# Mutational analysis of a nanobody interface with a YcgL domain protein

The target is the YcgL domain-containing protein BFR57_06410 from Idiomarinaceae.

Target sequence: MLCDVFKSSKKSDTYLYLPLGSEFDELPEALVNHFGTPQKIMTINLDKRDQLARISVEELKQHLVEPGYYLQLPPQQESML

Starting nanobody, numbered sequentially along the chain: QVQLVESGGGLVQAGGSLRLSCAASGRTSDTKGMGWFRQAQGKEREFVATIRWSNGNTYYTNSVKGRFTISRDDATNTVYLQMNSLKPEDTAIYYCAAVIFLPGAEQMYEDDAKYWGQGTQVTVSS

The predicted pose of the binder on its target:
């Protein structure tokens, strides 16, 4: 499964994962307005990865099937040790 | 536009040391660090080491920890891989790559590399 990764131009440390060929403008209007102009930073092959840092590949694939995207927000307690 | 040129590969005896260099030109905001990957004959290309530009943090694959050191020289846009205590299993083509980091990423994969060098052969004889 190929996945596009976008960085938000509007929100710091905010990323959006979409299946390859999925259209950003077809996402829920609230998400589109919140995210702002997407900057595509890479395309990744989820079949060639065993892990992402904050979500498993298996869990990410589930989100890419339903609801069809994964929005990764900054961690609320990133400075916690 | 990033252009990467590796150098420093060669033939070395087991237990020896070798220093690889990667000269980078046109380092841009579309990549956030540099990594070394290697490919042994008949195997997939694997991650070796990475360095992040923003904070200098480094990460190494387990098989090279304590033996290999990645470093940079900002004045010359050059990244190095110091390889000590070399083993025959370190024999591979070594590639330098300009990389993008997914949030929280430490280990790197081929898809994280946007630009690749041509590779330099390292051969460790027993």
């Amino acid at each position: 499964m190929l996945c596009d990764v976008f960085k938000s131009s509007k929100k710091s440390d905010t990323y959006l994962y979409l299946p390859l060929g999925s259209e950003f403008d077809e996402l829920p209007e609230a998400l589109v307005n919140h995210f702002g102009t997407p900057q595509k930073i890479m395309t990744i092959n989820l079949d060639k990865r065993d892990q992402l840092a904050r979500i498993s590949v298996e869990e990410l694939k589930q989100h890419l099937v339903e609801p069809g995207y994964y929005l990764q927000l900054p961690p609320q307690q990133e400075s916690m040790l | 536009q990033v252009q990467l040129v590796e150098s420093g590969g060669g033939l070395v005896q087991a237990g020896g040391s070798l220093r690889l260099s990667c000269a980078a030109s046109g380092r841009t905001s579309d990549t956030k660090g540099m990594g070394w990957f290697r490919q042994a004959q008949g195997k997939e290309r694997e991650f070796v080491a990475t360095i992040r530009w923003s904070n200098g943090n480094t990460y190494y694959t387990n098989s090279v920890k304590g033996r290999f050191t990645i470093s940079r020289d900002d004045a010359t846009n050059t990244v190095y891989l110091q390889m000590n205590s070399l083993k025959p299993e370190d024999t591979a083509i070594y590639y330098c790559a300009a990389v993008i980091f997914l949030p929280g990423a430490e280990q790197m994969y081929e898809d994280d590399a946007k630009y690749w060098g041509q590779g330099t052969q390292v051969t460790v004889s027993s």

All structures and outcomes here are computed by a structure prediction model, so real binding may differ.

## CDR3 and the target's strands and loops

Round 1 introduces L102Y+Y109D+D112Y into the nanobody's CDR3. L102 rests on target V5 and M42, Y109 lies against target R49, and D112 touches M42 while forming a salt bridge with R49. Predicted binding is weaker, and the starting design remains the template. The variant cannot be placed reliably, perhaps because established hydrophobic and charged contacts are disturbed together.

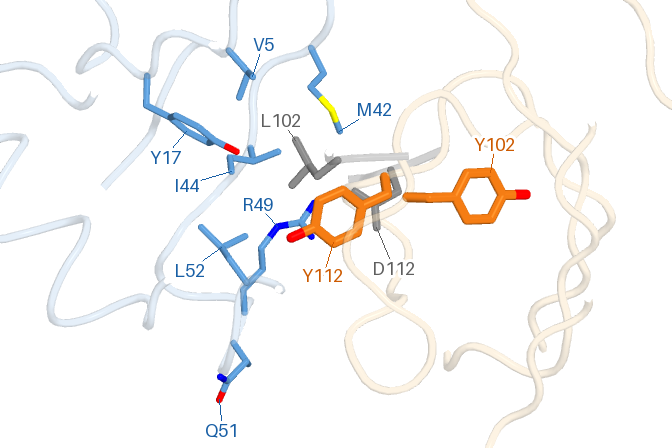
L102Y+D112Y overlaid on the template's pose near target V5, M42 and R49, with old side chains gray, new ones orange and target residues blue. These views use one predicted model apiece and draw its polar contacts as dashes; some don't hold up in repeat predictions, and the text doesn't count them.

In round 2, P103Y+G104T+D112L alters a proline lying against target Y15 and Q72, a glycine grazing target A53, and the same aspartate. The variant ranks worse, with no dependable binding mode. Proline and glycine both shape loops, so replacing them may distort CDR3, while leucine cannot pair with target R49.

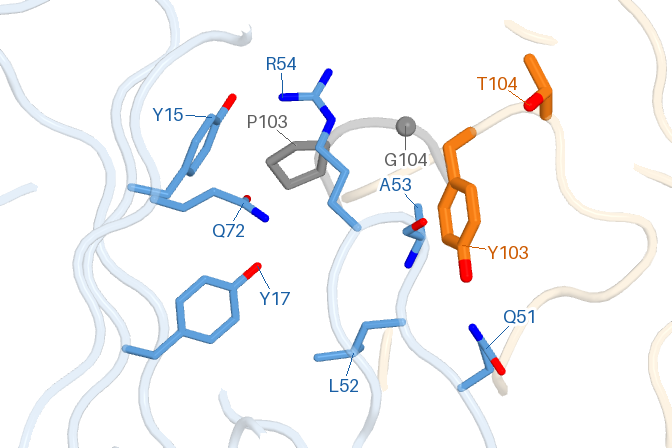
P103Y+G104T overlaid on the template's pose beside target Y15, A53 and Q72.

Round 3 tests Y109R+D111S. Besides the tyrosine on target R49, this affects D111, which contacts target I44 and hydrogen bonds to the backbone of target N45. The pair is predicted to impair binding, and the complex is poorly defined. Arginine may be repelled by R49, and serine may be too short to reach N45.

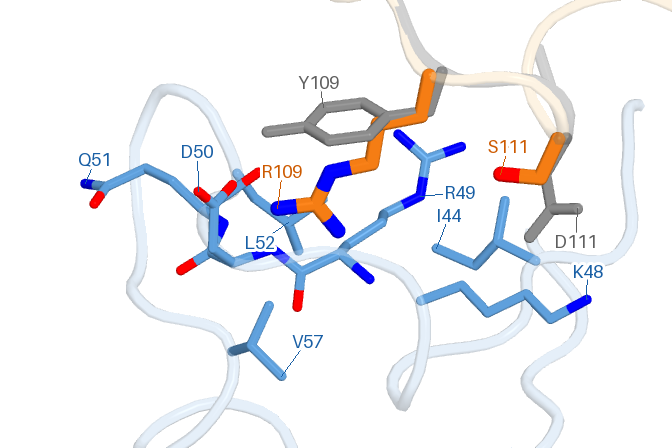
Y109R+D111S overlaid on the template's pose near target I44, R49 and D50.

Round 4 applies S29F+K114D, in CDR1 and CDR3 respectively, where neither original residue touches the target consistently. Predicted binding is reduced. No convincing pose emerges, and the contacts offer no explanation.

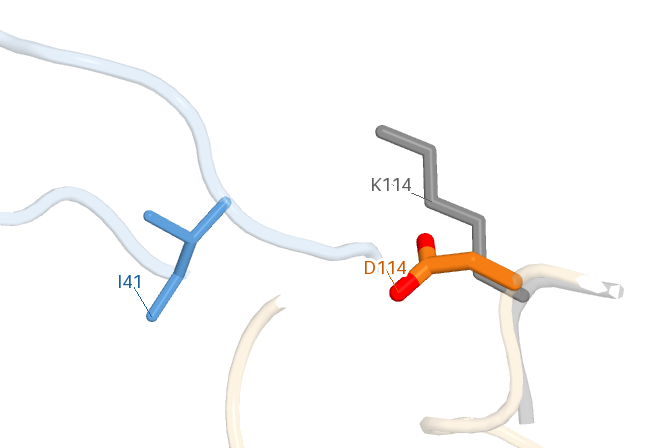
K114D overlaid on the template's pose near target I41.

## Around the target's R49 loop

Round 5 combines W53L+A105E+D112N. The nanobody's W53, in CDR2, has no regular target partner, A105 brushes target A53, and D112 contacts target M42 and R49. Predicted binding is improved, and this variant becomes the template.

E105 now forms a salt bridge with R49, while N112 stays on M42 and hydrogen bonds to R49. L53 remains uninvolved. Elsewhere, the nanobody's D111 gains a salt bridge with R49 and P103 meets target R54. Surrounding the arginine with acidic and neutral polar groups plausibly helps, although no mutation is isolated.

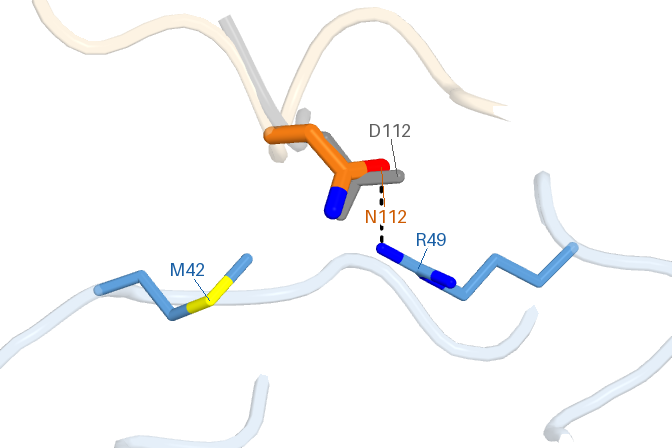
D112N with target M42 and R49.

In round 6, G104D+E106T replaces a glycine that skims target A53 and R54 and a glutamate without a lasting contact. The design ranks far worse, and its placement is uncertain. Neither original residue makes a substantial contact, so the cause is unclear and could lie with either mutation or their combination.

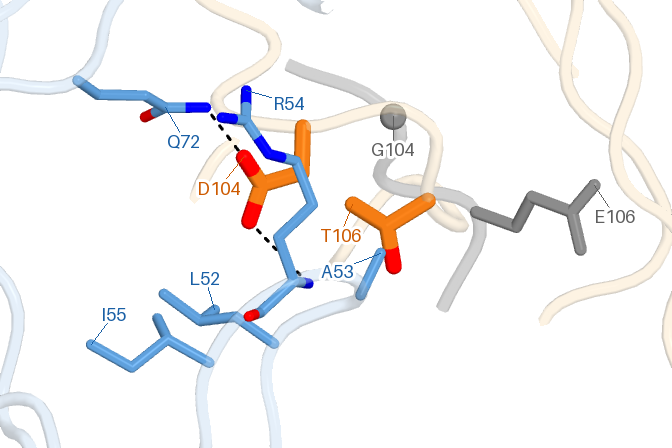
G104D+E106T near target A53, R54 and Q72.

## The surface around target M42

Round 7 makes I100V+M108L. I100 sits on target I41 and M42, whereas M108 has no consistent partner. The result is expected to be a stronger binder and is adopted as the template.

V100 keeps M42 but releases I41, and L108 makes no stable contact. The nanobody's L102 now reaches target I44, and D111 lies closely against target R49. The smaller valine may let CDR3 settle more snugly, though an indirect effect of M108L is also possible.

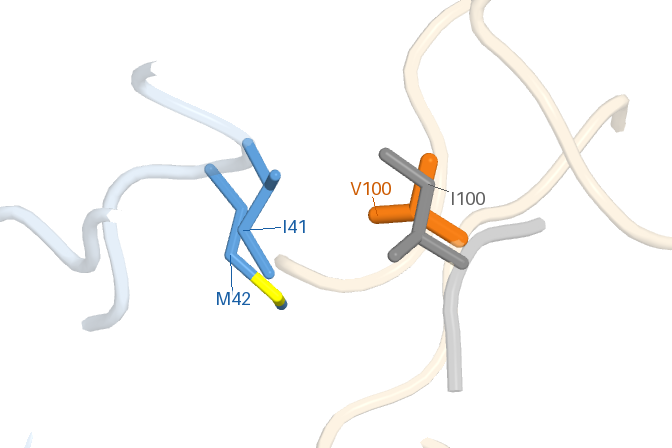
I100V beside target I41 and M42.

Round 8 pairs F101S+L102I. F101 only grazes target I41, but L102 nestles among target V5, Y17, M42 and I44. Predicted binding is much weaker, with no trustworthy pose. Isoleucine branches closer to the backbone than leucine and may fit this hydrophobic patch poorly; alternatively, F101 may support the loop's fold.

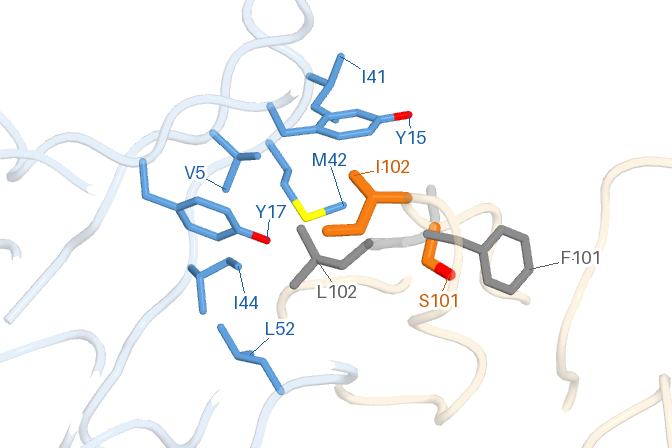
F101S+L102I among target V5, Y17, I41, M42 and I44.

The mutations in round 9 are V100L+F101D+Y109W. V100 touches target M42 and F101 brushes target I41, while Y109 lies on target R49 and D50 and hydrogen bonds to D50. This combination ranks much worse and leaves the complex unresolved. Tryptophan lacks tyrosine's hydroxyl, and aspartate puts charge near a hydrophobic residue, either of which could contribute.

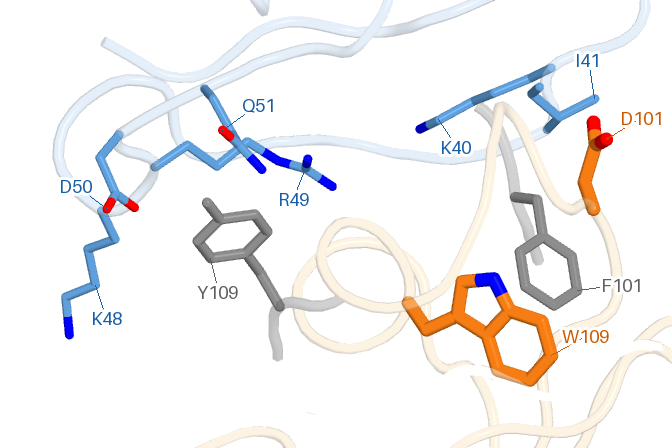
F101D+Y109W overlaid on the template's pose near target I41, R49 and D50.

## Partners of target Y15, N45 and R49

Round 10 introduces P103V+D111L. P103 rests against target Y15 and R54; D111 contacts target I44, hydrogen bonds to the N45 backbone and forms a salt bridge with R49. Predicted binding is sharply reduced, and no pose is well supported. Leucine's side chain can make neither polar interaction, and valine lacks the ring that probably braces the loop.

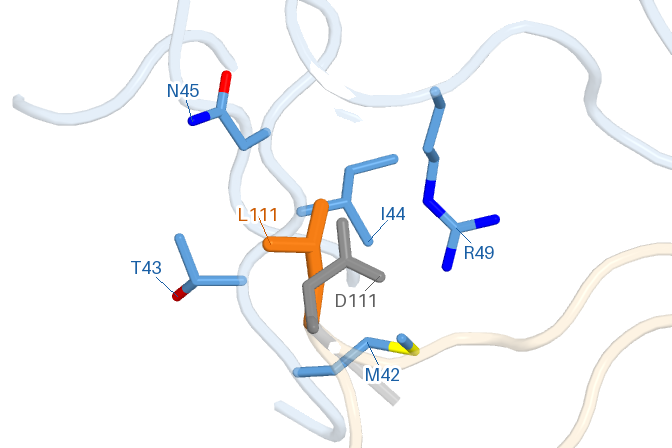
D111L overlaid on the template's pose near target I44, N45 and R49.

In round 11, S29P+E105D+N112S changes the noncontacting S29 along with E105 and N112, which hold target R49 by a salt bridge and a hydrogen bond respectively. Predicted binding is essentially unchanged, and the template is retained.

D105 and S112 preserve those interactions, and P29 stays out of contact. The nanobody's E44 gains a salt bridge with target K48 and V100 touches target I41, without net benefit. At 105 and 112, chemical character appears to matter more than exact length.

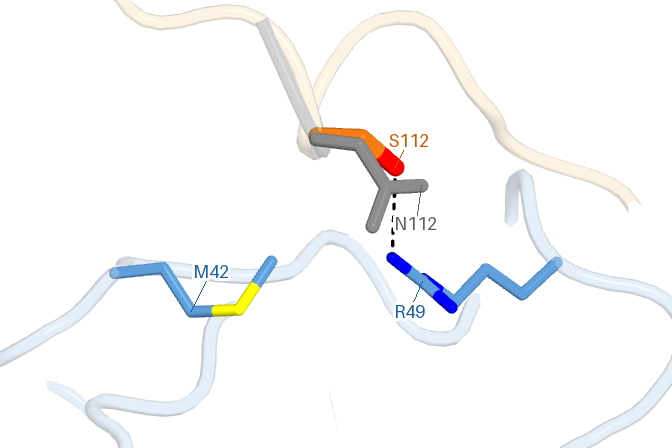
N112S with target M42 and R49.

Round 12 tries P103V+G104Y+E105M, replacing the proline on target Y15 and R54, the glycine near target A53, and the glutamate paired with target R49. The variant is expected to be a far weaker binder. Its position is indeterminate, possibly because methionine forfeits the salt bridge while the other mutations reshape the loop.

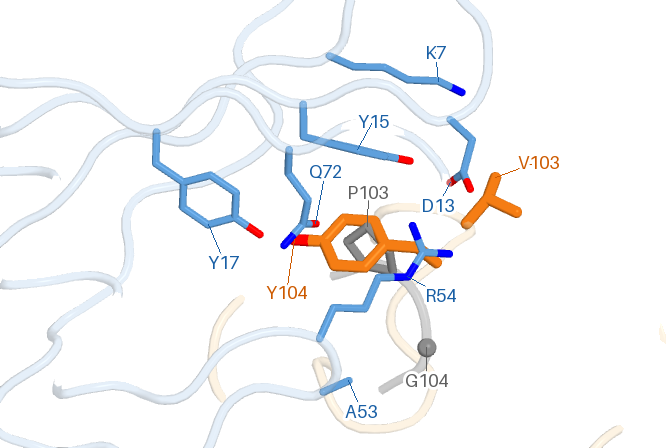
P103V+G104Y overlaid on the template's pose near target Y15, A53 and R54.

With P103F+N112R, round 13 again replaces the proline against target Y15 and R54, together with the asparagine bonded to target R49. Predicted binding is much reduced, and the model finds no reliable arrangement. Phenylalanine cannot constrain the backbone as proline does, and R112 would probably face R49's like charge.

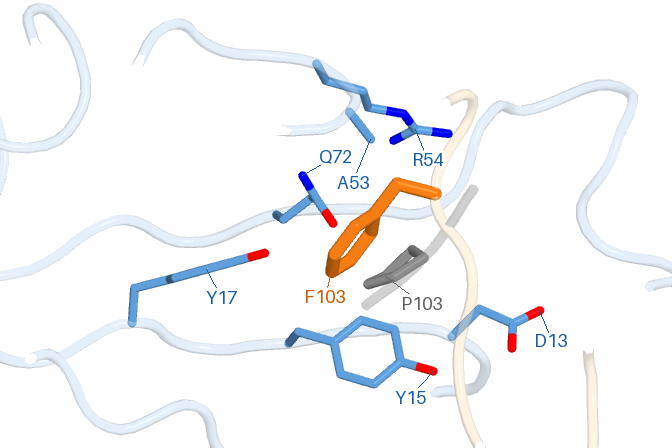
P103F beside target Y15, R54 and Q72.

Round 14 examines G104Y+D111N. G104 lightly touches target A53, while D111 engages target I44, N45 and R49. The design ranks far worse and has no settled pose. Asparagine preserves aspartate's shape but loses its charge, which may matter beside R49; the bulky tyrosine could also be responsible.

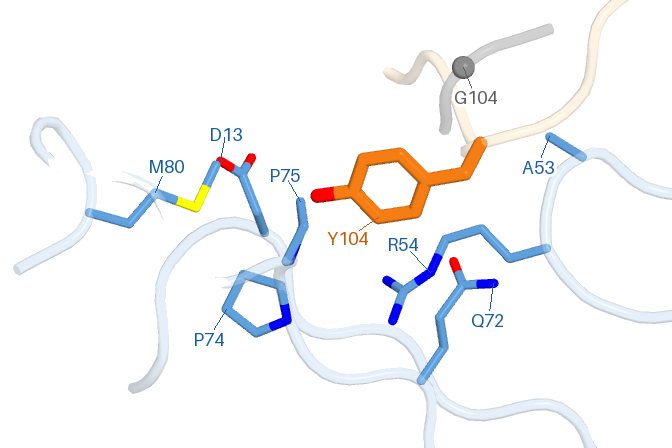
G104Y near target A53, R54 and Q72.

## The target loop from R49 to R54

Round 15 applies E105R+Y109E+K114F. E105 pairs with target R49, Y109 contacts R49 and target D50, and K114 grazes target I41. These mutations are predicted to impair binding severely, leaving the pose in doubt. Electrostatic repulsion is a plausible cause, since arginine would approach R49 and glutamate would approach D50.

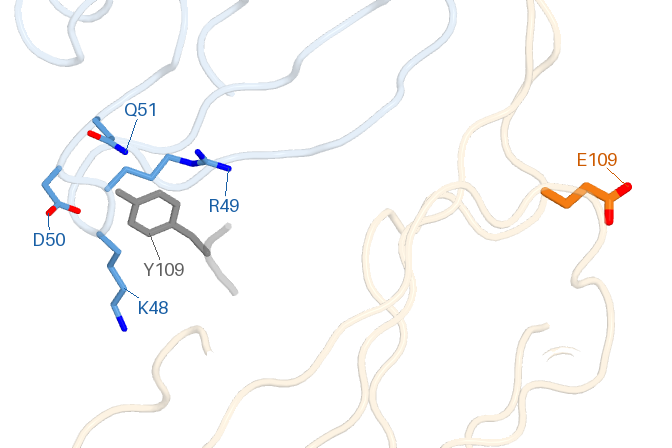
Y109E overlaid on the template's pose beside target R49, D50 and Q51.

In round 16, P103G+K114R exchanges the proline on target Y15 and R54 and the lysine skimming target I41. Predicted binding is far weaker, without a credible pose. Because K114R is conservative and peripheral, the lost packing and rigidity of proline are the likelier explanation.

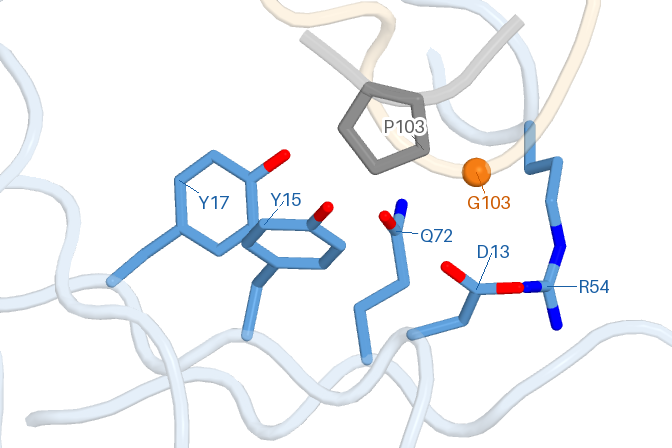
P103G near target Y15, R54 and Q72.

Round 17 combines S29F+G104D. S29 has no persistent contact, and G104 only brushes target A53. The variant ranks better and becomes the template.

D104 forms a salt bridge with target R54, while F29 remains out of contact, making the new charge pair the likelier source of the gain. Both mutations appeared earlier in poorer variants, S29F with K114D and G104D with E106T. Those partners may have been harmful, or the intervening template changes may matter.

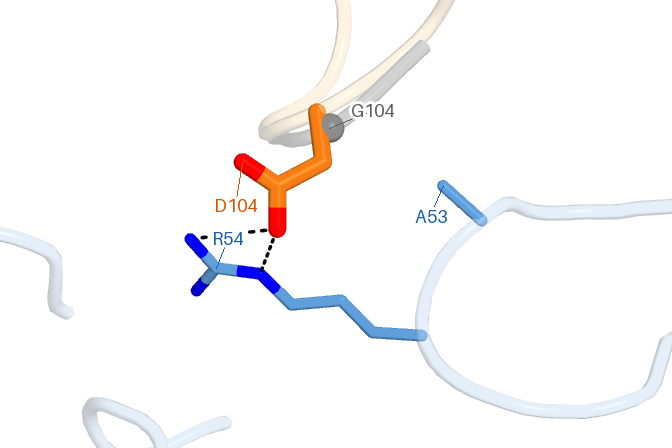
G104D with target A53 and R54.

Round 18 makes E105W+D111E. Both original residues form salt bridges with target R49, and D111 also contacts target I44 and the N45 backbone. Predicted binding is greatly reduced, and the nanobody cannot be positioned with confidence. Tryptophan removes a charge, while the longer glutamate may misalign the interactions at 111.

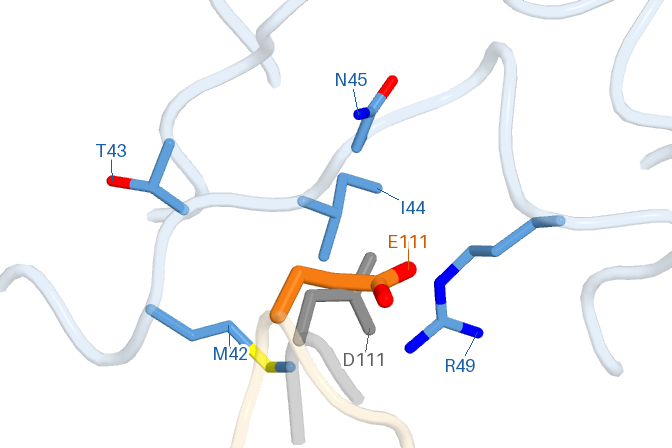
D111E overlaid on the template's pose near target I44, N45 and R49.

## The interface as a whole

The best design comes from round 17 and carries S29F+W53L+I100V+G104D+A105E+M108L+D112N. It ranks far better than the starting nanobody, with a confidently predicted interface.

Final sequence: QVQLVESGGGLVQAGGSLRLSCAASGRTFDTKGMGWFRQAQGKEREFVATIRLSNGNTYYTNSVKGRFTISRDDATNTVYLQMNSLKPEDTAIYYCAAVVFLPDEEQLYEDNAKYWGQGTQVTVSS

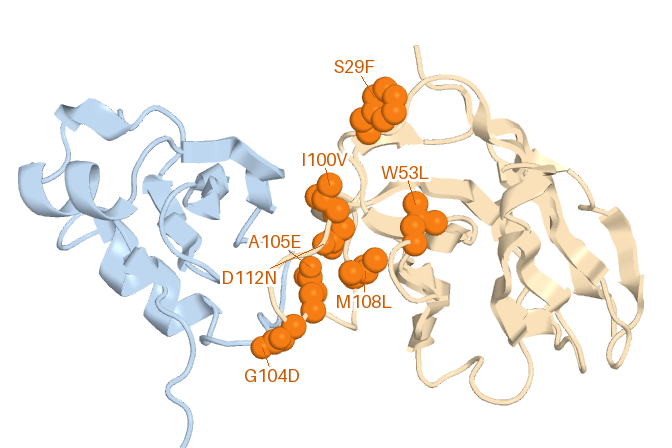
The final complex, with the target pale blue, the nanobody pale orange and side chains that differ from the start as orange spheres.

The predictions favor a CDR3 that covers the target's hydrophobic strands and complements its loop arginines. On the strands, they favor compact aliphatic side chains: V100 on target M42 and L102 on target V5, M42 and I44. P103 rests on target Y15 and R54, and every variant replacing it ranks worse.

For target R54, the preferred partner is aspartate at 104. Target R49 is best served by an acid at 105, aspartate at 111, which also bonds to the target's N45 backbone, and a small hydrogen-bonding residue at 112. Glutamate or aspartate appears acceptable at 105, as does asparagine or serine at 112. Y109 covers target R49, D50 and Q51 and hydrogen bonds to D50.

The predictions argue against positive charge near target R49, hydrophobic replacements for its polar partners, and changes to the nanobody's F101, L102, P103, Y109 or D111, even conservative ones. Since every round combines mutations, these preferences for individual positions remain inferences.